# Designing a minibinder against ribonuclease VapC

The target was ribonuclease VapC from Alphaproteobacteria.

Target sequence: MIVLDTSAMVAIVQREPEAEAFSDMVARAGALAVSALILFETRTVIGKGRTPPRLSEFEVWFVGISAKVFPFDAAMADAAYAAYSRYGKGVHPRARLNICDCAAYALAKSLDAPLLFKGADFRHTDVTAAI

Starting binder sequence: MSSEADRELLRKVAAFMKKVVRKHGGDDPKVRKKVEKELLEKIKENFPELRERFSDEEILNMIDFMFTPVEKRLRMKAKQQ

This is the structural model for those sequences.
Amino acid sequence: MIVLDTSAMVAIVQREPEAEAFSDMVARAGALAVSALILFETRTVIGKGRTPPRLSEFEVWFVGISAKVFPFDAAMADAAYAAYSRYGKGVHPRARLNICDCAAYALAKSLDAPLLFKGADFRHTDVTAAI
Amino acid sequence: MSSEADRELLRKVAAFMKKVVRKHGGDDPKVRKKVEKELLEKIKENFPELRERFSDEEILNMIDFMFTPVEKRLRMKAKQQ
Repeated sequence: MIVLDTSAMVAIVQREPEAEAFSDMVARAGALAVSALILFETRTVIGKGRTPPRLSEFEVWFVGISAKVFPFDAAMADAAYAAYSRYGKGVHPRARLNICDCAAYALAKSLDAPLLFKGADFRHTDVTAAI
Repeated sequence: MSSEADRELLRKVAAFMKKVVRKHGGDDPKVRKKVEKELLEKIKENFPELRERFSDEEILNMIDFMFTPVEKRLRMKAKQQ
């Protein structure tokens, strides 16, 4: 099982340099998990774009990968806040996770699963990286 | 008119697309092109309300986004022994 961060899904659908490697990981994964909060964040990112992919194209792609969406409930809010208190922006000098990053982190830890992400911030946490 | 109603309609259309693409989808470009044309017509027939919100070109772009992950998975499966 692999948990997807916003940065990974955006990289794939917008065809960033990492898209091929991330798509390979998604295709090989036995199961995919996404926090409902990360799905919301990803929609806001894609919905603001002026060029393809449009939100409709993202939604179709997302159905195609067959990811399980996990609710962001009170237990997940507690876990995400615990992550923020350790690695949050303004708390940790290098990790600097925002609220949504903490939701992705918390889901990955709760499932004991690697997180697929782009960028440096998660590398300064104890999350297992999928790449 | 609700964006939530639009997303629910789109989920239903995407589920329909996924079923068709998995059943007929391969990596042969001629087969893919034929399936895409047939899928466009089937979507217009089964989801007439979709045409009020999306052009044929937009629906074809959605179909392409459905095919991309399916084709990638088929290629990965073919590399397994």

Nothing here was measured; every structure and outcome was a computed prediction.

## Glu36Gln and Met62Gln

Binder Glu36, in helix 2, had no lasting target contact, while Met62, in helix 4, rested on target Val60. Checked in silico, the pair looked like a large downgrade. No reliable bound structure emerged to explain why, and the starting sequence remained the working design.

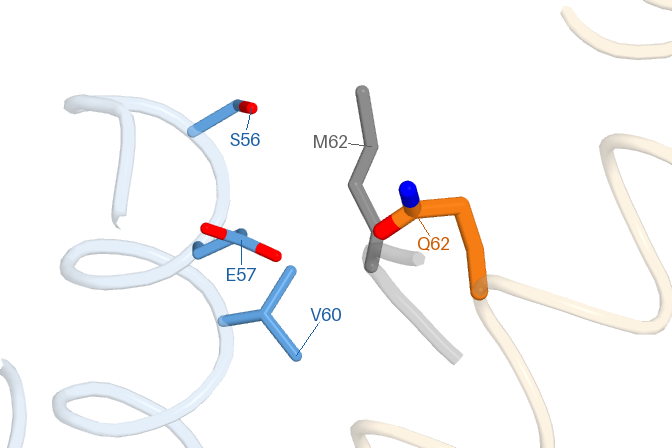
Met62Gln near target Ser56, Glu57 and Val60, with the old side chain gray, the new one orange and target residues blue. In every panel, a dashed line is a polar contact in that particular model; the text goes by what most predictions agree on, which may be fewer bonds.

## Lys18Glu, Phe54Arg and Phe65Tyr

Binder Lys18, in helix 1, hydrogen-bonded to target Ser66 and the Val63 backbone. The binder's loop residue Phe54 touched target Ser56, and its Phe65, in helix 4, met target Val13, Pro53, Glu57 and Trp61. This variant's predicted interaction lost strength against the working design. Binder Glu18 and Arg54 found no lasting partners, and Tyr65 left target Val13 and Trp61. Any of these losses could have contributed.

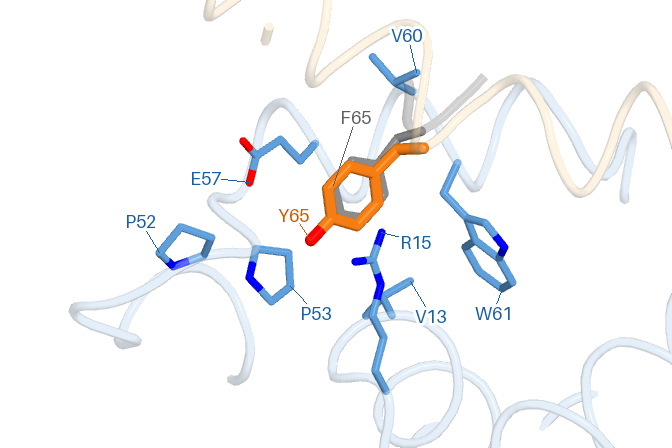
Phe65Tyr near target Val13, Pro53, Glu57 and Trp61.

## Phe54Arg, Phe65Leu and Arg73Phe

The same two phenylalanines were replaced along with binder Arg73, in helix 4, which grazed target Val26, Ala27 and Ile65. In this binder, the combination sharply reduced predicted binding. The variant could not be placed confidently, leaving the cause open.

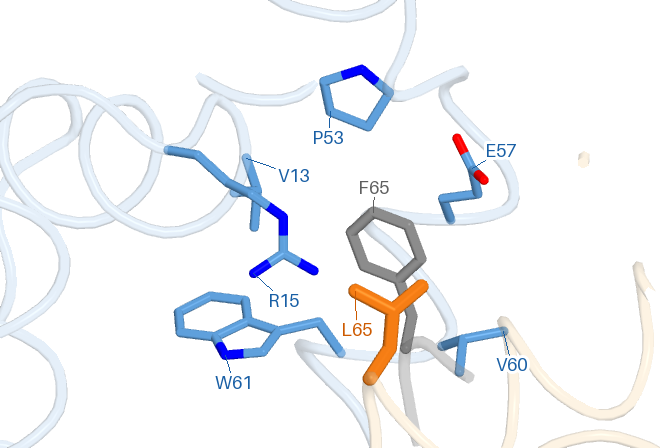
Phe65Leu near target Val13, Arg15, Glu57 and Trp61.

## Phe65Leu and Pro69His

Binder Phe65 shared target Trp61 with Pro69, one turn along helix 4, which also touched target Gly64 and Ile65. With both replaced, affinity was expected to increase, and this variant became the working design.

Binder Leu65 traded target Pro53 for Arg15, while His69 retained only target Ile65. Binder Lys18 moved its hydrogen bond from the target's Val63 backbone to that of Gly64. Leucine may have fitted the greasy patch well, or removing proline may have steadied the helix; neither effect was isolated.

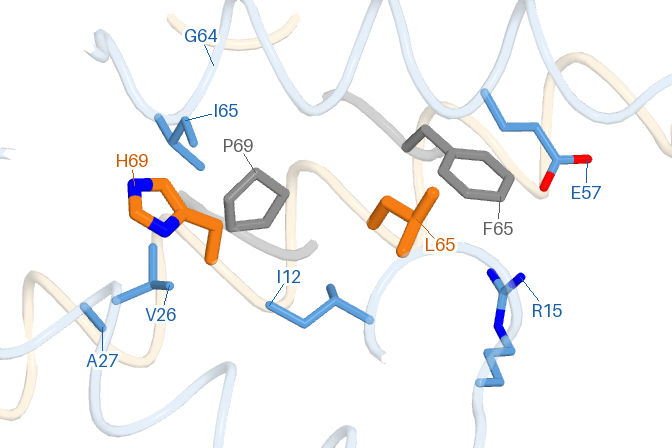
Phe65Leu and Pro69His near target Arg15, Glu57, Gly64 and Ile65.

## Lys19Gln and Lys72Arg

Binder Lys19, in helix 1, had no regular target partner. Lys72, in helix 4, formed salt bridges with target Glu20 and Asp24 and touched target Ser23 and Ala27. Applied to the working design, the pair was predicted to disfavor binding. Arginine kept both bridges but left target Ala27, suggesting that preserving charge might not suffice.

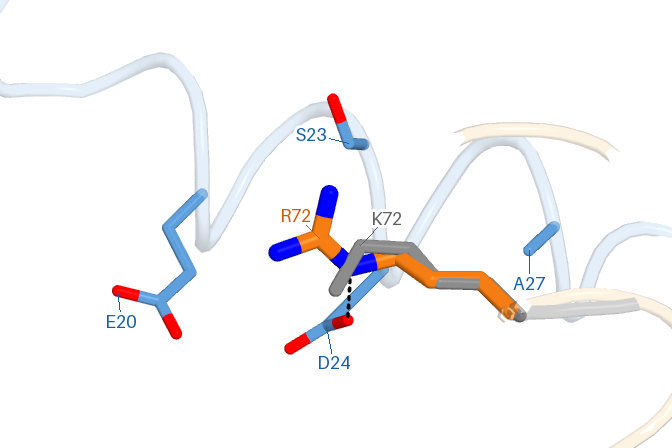
Lys72Arg near target Glu20, Ser23, Asp24 and Ala27.

## Asn46Glu, Phe54Tyr and Lys72Arg

Binder Asn46, in helix 2, lacked steady target contacts; Phe54 touched target Ser56, and Lys72 bridged the two target acids. In silico, the variant looked like a downgrade. Those contacts survived, and binder Glu58 gained a salt bridge to target Arg54, although binder Leu65 left target Arg15. The contacts offered no clear explanation.

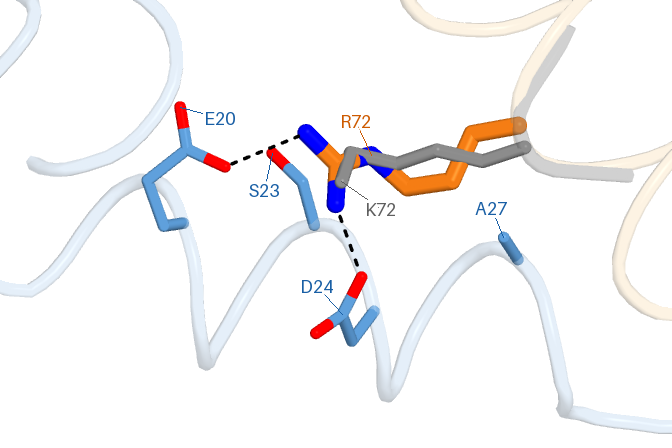
Lys72Arg beside target Glu20, Ser23 and Asp24.

## Met62Gln and Lys72Arg

Binder Met62 now lay against target Ser56, Glu57 and Val60, while Lys72 held its salt bridges. This variant's modelled interaction was far weaker than the working design's. Glutamine kept methionine's neighbors and hydrogen-bonded to target Ser56; arginine kept the bridges but lost target Ala27. Stripping water from glutamine's amide may have cost more than the new bond repaid in this setting.

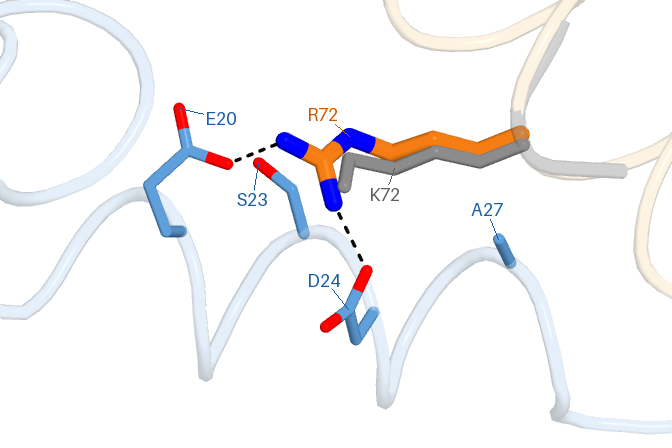
Lys72Arg with target Glu20, Asp24 and Ala27.

## Arg7Leu and His69Ala

Binder Arg7, in helix 1, touched target Glu59 and sat near the like-charged target Arg43. Binder His69 rested on target Ile65. Here the replacements greatly reduced computed binding. Leucine touched both of arginine's neighbors, while alanine met target Gly64 instead of Ile65. Lost histidine packing or lost attraction to target Glu59 may have outweighed any relief from repulsion.

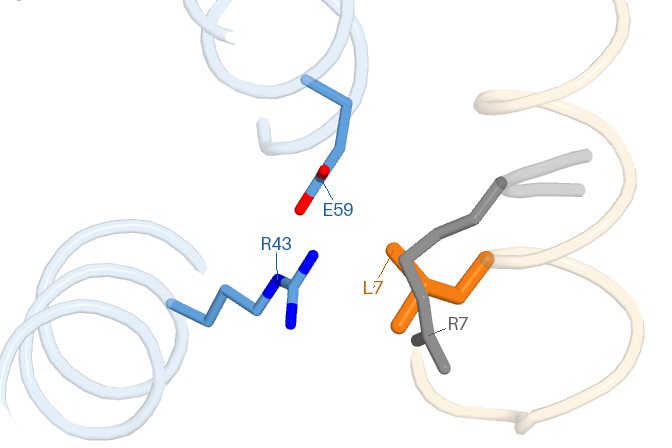
Arg7Leu near target Arg43 and Glu59.

## Lys12Gln, Phe54Tyr and Lys72Arg

Binder Lys12, in helix 1, had no lasting target partner, whereas Phe54 met target Ser56 and Lys72 paired with both target acids. With these replacements, affinity was expected to decrease. Tyrosine kept its contact, but arginine bridged only target Asp24 and hydrogen-bonded to the target's Glu20 backbone. The repeated setbacks suggested that arginine suited this site less well than lysine, though it was never tested alone.

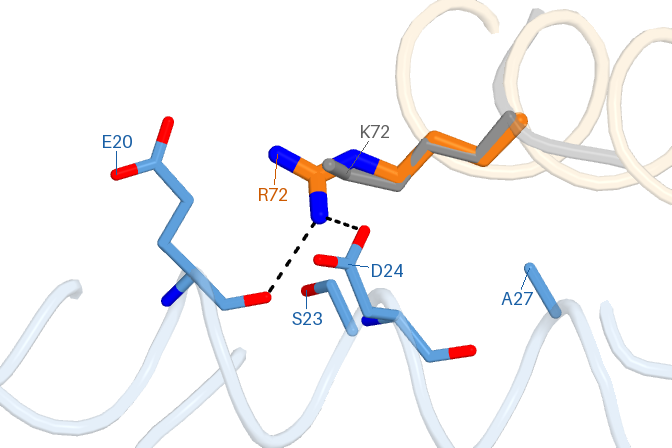
Lys72Arg among target Glu20, Ser23, Asp24 and Ala27.

## Asn61Gly, Met62Gln and Met76Ala

In binder helix 4, Asn61 hydrogen-bonded to target Glu57, Met62 covered target Ser56, Glu57 and Val60, and Met76 touched target Arg28. Applied together, the replacements favored predicted binding and joined Phe65Leu and Pro69His in the working design.

The binder's Gly61 backbone hydrogen-bonded to target Arg15, Gln62 kept its packing and bonded to target Ser56, and Ala76 still reached target Arg28. Since Met62Gln had appeared in two much poorer variants, its effect may have depended on its companions. Smaller side chains perhaps let the helix settle closer.

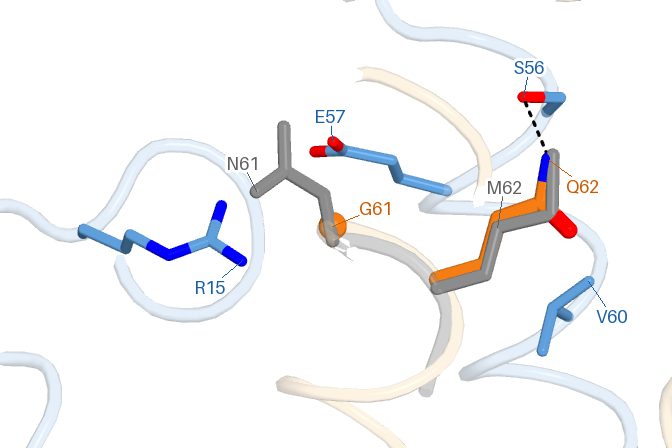
Met62Gln and Asn61Gly near target Arg15, Ser56, Glu57 and Val60.

## Phe54Ile and Leu65Ile

Binder Phe54 touched target Ser56, and binder Leu65 met target Val13, Arg15, Glu57 and Trp61. Checked computationally, the pair appeared to be a downgrade. Binder Ile54 lost its contact, and binder Ile65 reached only target Glu57 and Trp61. Isoleucine branches nearer the backbone than leucine, which may have kept it from spanning the patch.

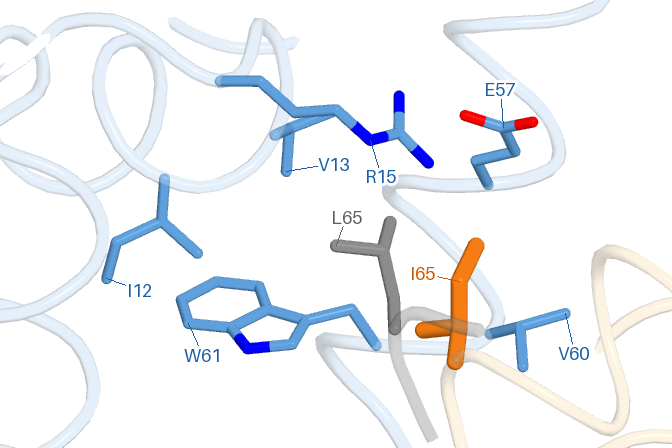
Leu65Ile near target Val13, Arg15, Glu57 and Trp61.

## Arg7Gln, Arg11Met and Leu65Arg

In binder helix 1, Arg7 touched target Arg43 and Glu59, and Arg11 touched target Val63. Binder Leu65 occupied the patch around target Trp61. The variant's predicted interaction lost much strength against the working design. Glutamine hydrogen-bonded to target Glu59 and methionine kept target Val63. Binder Arg65 bonded to the target's Val13 backbone but brought positive charge beside target Arg15. That repulsion may explain why binder Gly61 and Gln62 lost their hydrogen bonds.

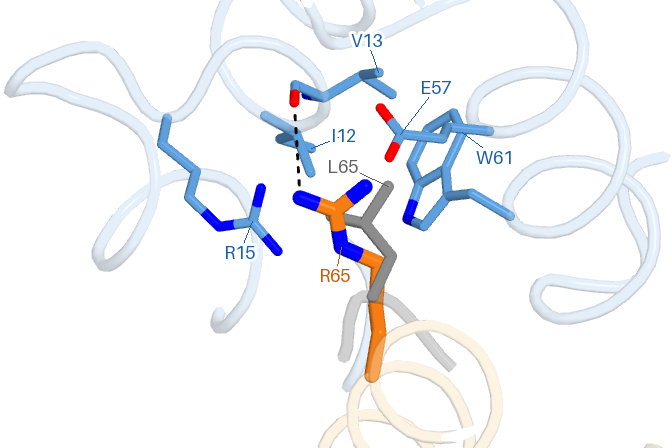
Leu65Arg near target Val13, Arg15 and Trp61.

## Leu10Tyr, Phe54Ala and Glu57Leu

Binder Leu10, in helix 1, lay against target Ser56, Glu59 and Val60. Binder Phe54 also touched target Ser56, and the binder's own Glu57, in helix 4, formed a salt bridge with target Arg54. In this binder, the replacements left predicted binding about the same and were not kept. The bridge vanished and packing against target Ser56 thinned, while binder Leu65 gained target Ile12. The lost contacts were perhaps minor or compensated.

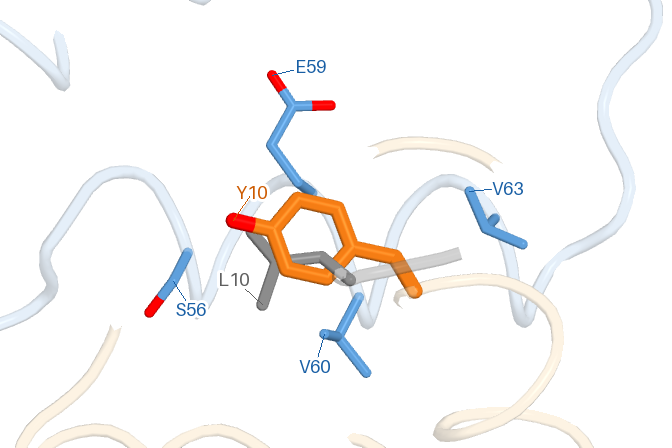
Leu10Tyr near target Ser56, Glu59, Val60 and Val63.

## Met66Glu and Lys72His

Binder Met66, in helix 4, covered target Val60 and Gly64, while Lys72 bridged target Glu20 and Asp24. With both replaced, affinity was expected to fall steeply. No dependable bound arrangement emerged. An acid facing a nonpolar surface and a mostly neutral histidine facing two acids were both plausible causes.

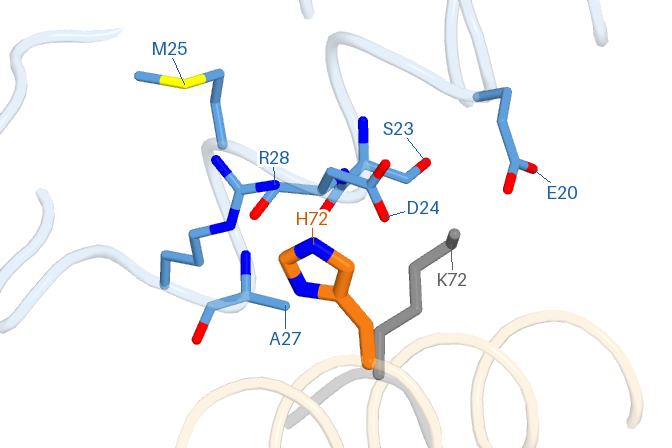
Lys72His, laid onto the earlier design's pose, near target Glu20, Ser23 and Asp24.

## Leu10Gly, Lys18Leu and Gln80Val

Binder Leu10 met target Ser56, Glu59 and Val60; Lys18 hydrogen-bonded to target Ser66 and the Gly64 backbone; and Gln80, late in helix 4, brushed target Arg28. Applied to the working design, the set strongly disfavored modelled binding. Glycine only grazed target Val60, leucine touched target Gly64 without hydrogen bonds, and valine had no lasting contact. Weaker anchoring of helix 1 probably contributed, and binder Gln62 and Leu65 also lost contacts.

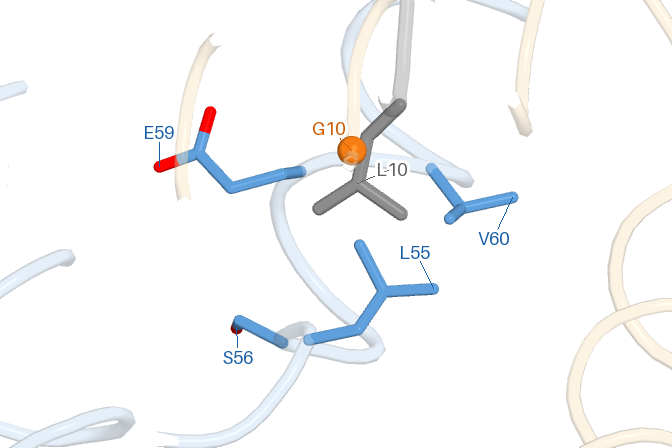
Leu10Gly near target Leu55, Ser56, Glu59 and Val60.

## Lys18Arg, Leu65Ala and Lys72Ser

Binder Lys18 bonded to target Gly64 and Ser66, Leu65 covered the target's Trp61 patch, and Lys72 paired with the target acids. In silico, this variant looked like a severe downgrade. Its placement was uncertain, but alanine was probably too short to fill the patch, and serine could not form salt bridges.

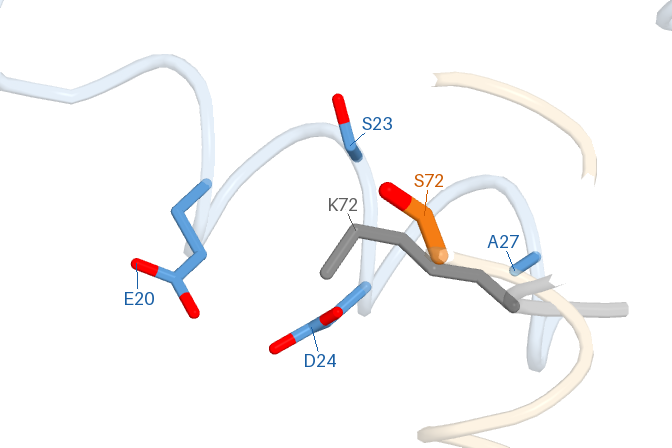
Lys72Ser near target Glu20, Ser23, Asp24 and Ala27.

## Gln62Lys, Leu65Met and Gln80Glu

Binder Gln62 hydrogen-bonded to target Ser56, Leu65 spanned target Val13, Arg15, Glu57 and Trp61, and Gln80 skimmed target Arg28. The variant's computed interaction was much weaker than the working design's. Lysine kept the hydrogen bond and glutamate remained peripheral, but methionine left target Val13 and Arg15. Target Arg15 also lost its hydrogen bond to binder Gly61 and its salt bridge to binder Asp64, a likely source of the decline.

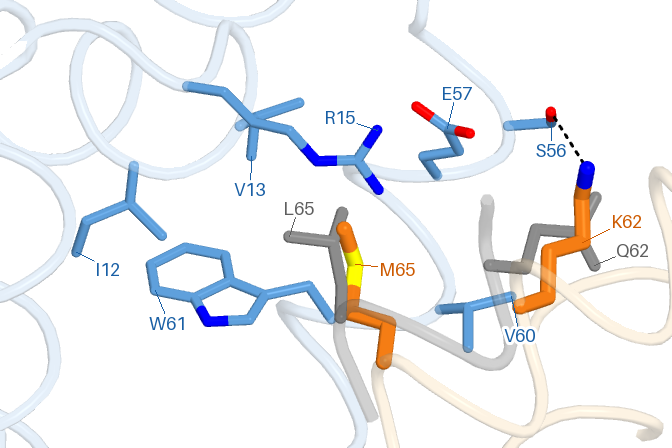
Leu65Met and Gln62Lys near target Val13, Arg15, Ser56 and Trp61.

## The final design

The best design carried Asn61Gly, Met62Gln, Phe65Leu, Pro69His and Met76Ala. It was predicted to bind far better than the start, through a confidently modelled interface.

Final binder sequence: MSSEADRELLRKVAAFMKKVVRKHGGDDPKVRKKVEKELLEKIKENFPELRERFSDEEILGQIDLMFTHVEKRLRAKAKQQ

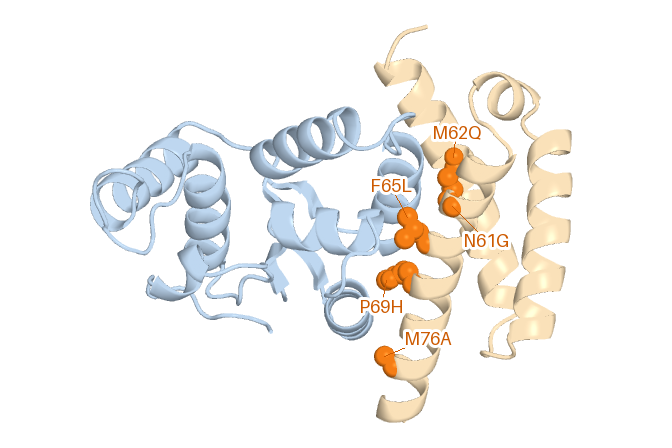
The final complex, with the target pale blue, the binder pale orange and side chains that differ from the start as orange spheres.

## What the predictions favored

Binder helix 4 carried most of the interface. The predictions favored leucine at position 65 against target Val13 and Trp61, histidine at 69 against target Ile65, and lysine at 72 between target Glu20 and Asp24. Binder Met66 supplied nonpolar packing, while Gly61 and Asp64 engaged target Arg15. Binder Gln62, bonded to target Ser56, was favored only alongside Gly61 and Ala76. On helix 1, the favored pattern was a bulky residue at position 10 over target Val60 and a lysine at 18 donating hydrogen bonds to target Gly64 and Ser66.

Because replacements always came in groups, the warnings were inferences. The predictions argued against shrinking binder position 10 to glycine, removing the donor at 18, placing an acid at 66, or exchanging lysine at 72, even for arginine. At binder position 65, they disfavored positive charge and side chains that failed to reach target Val13 and Arg15.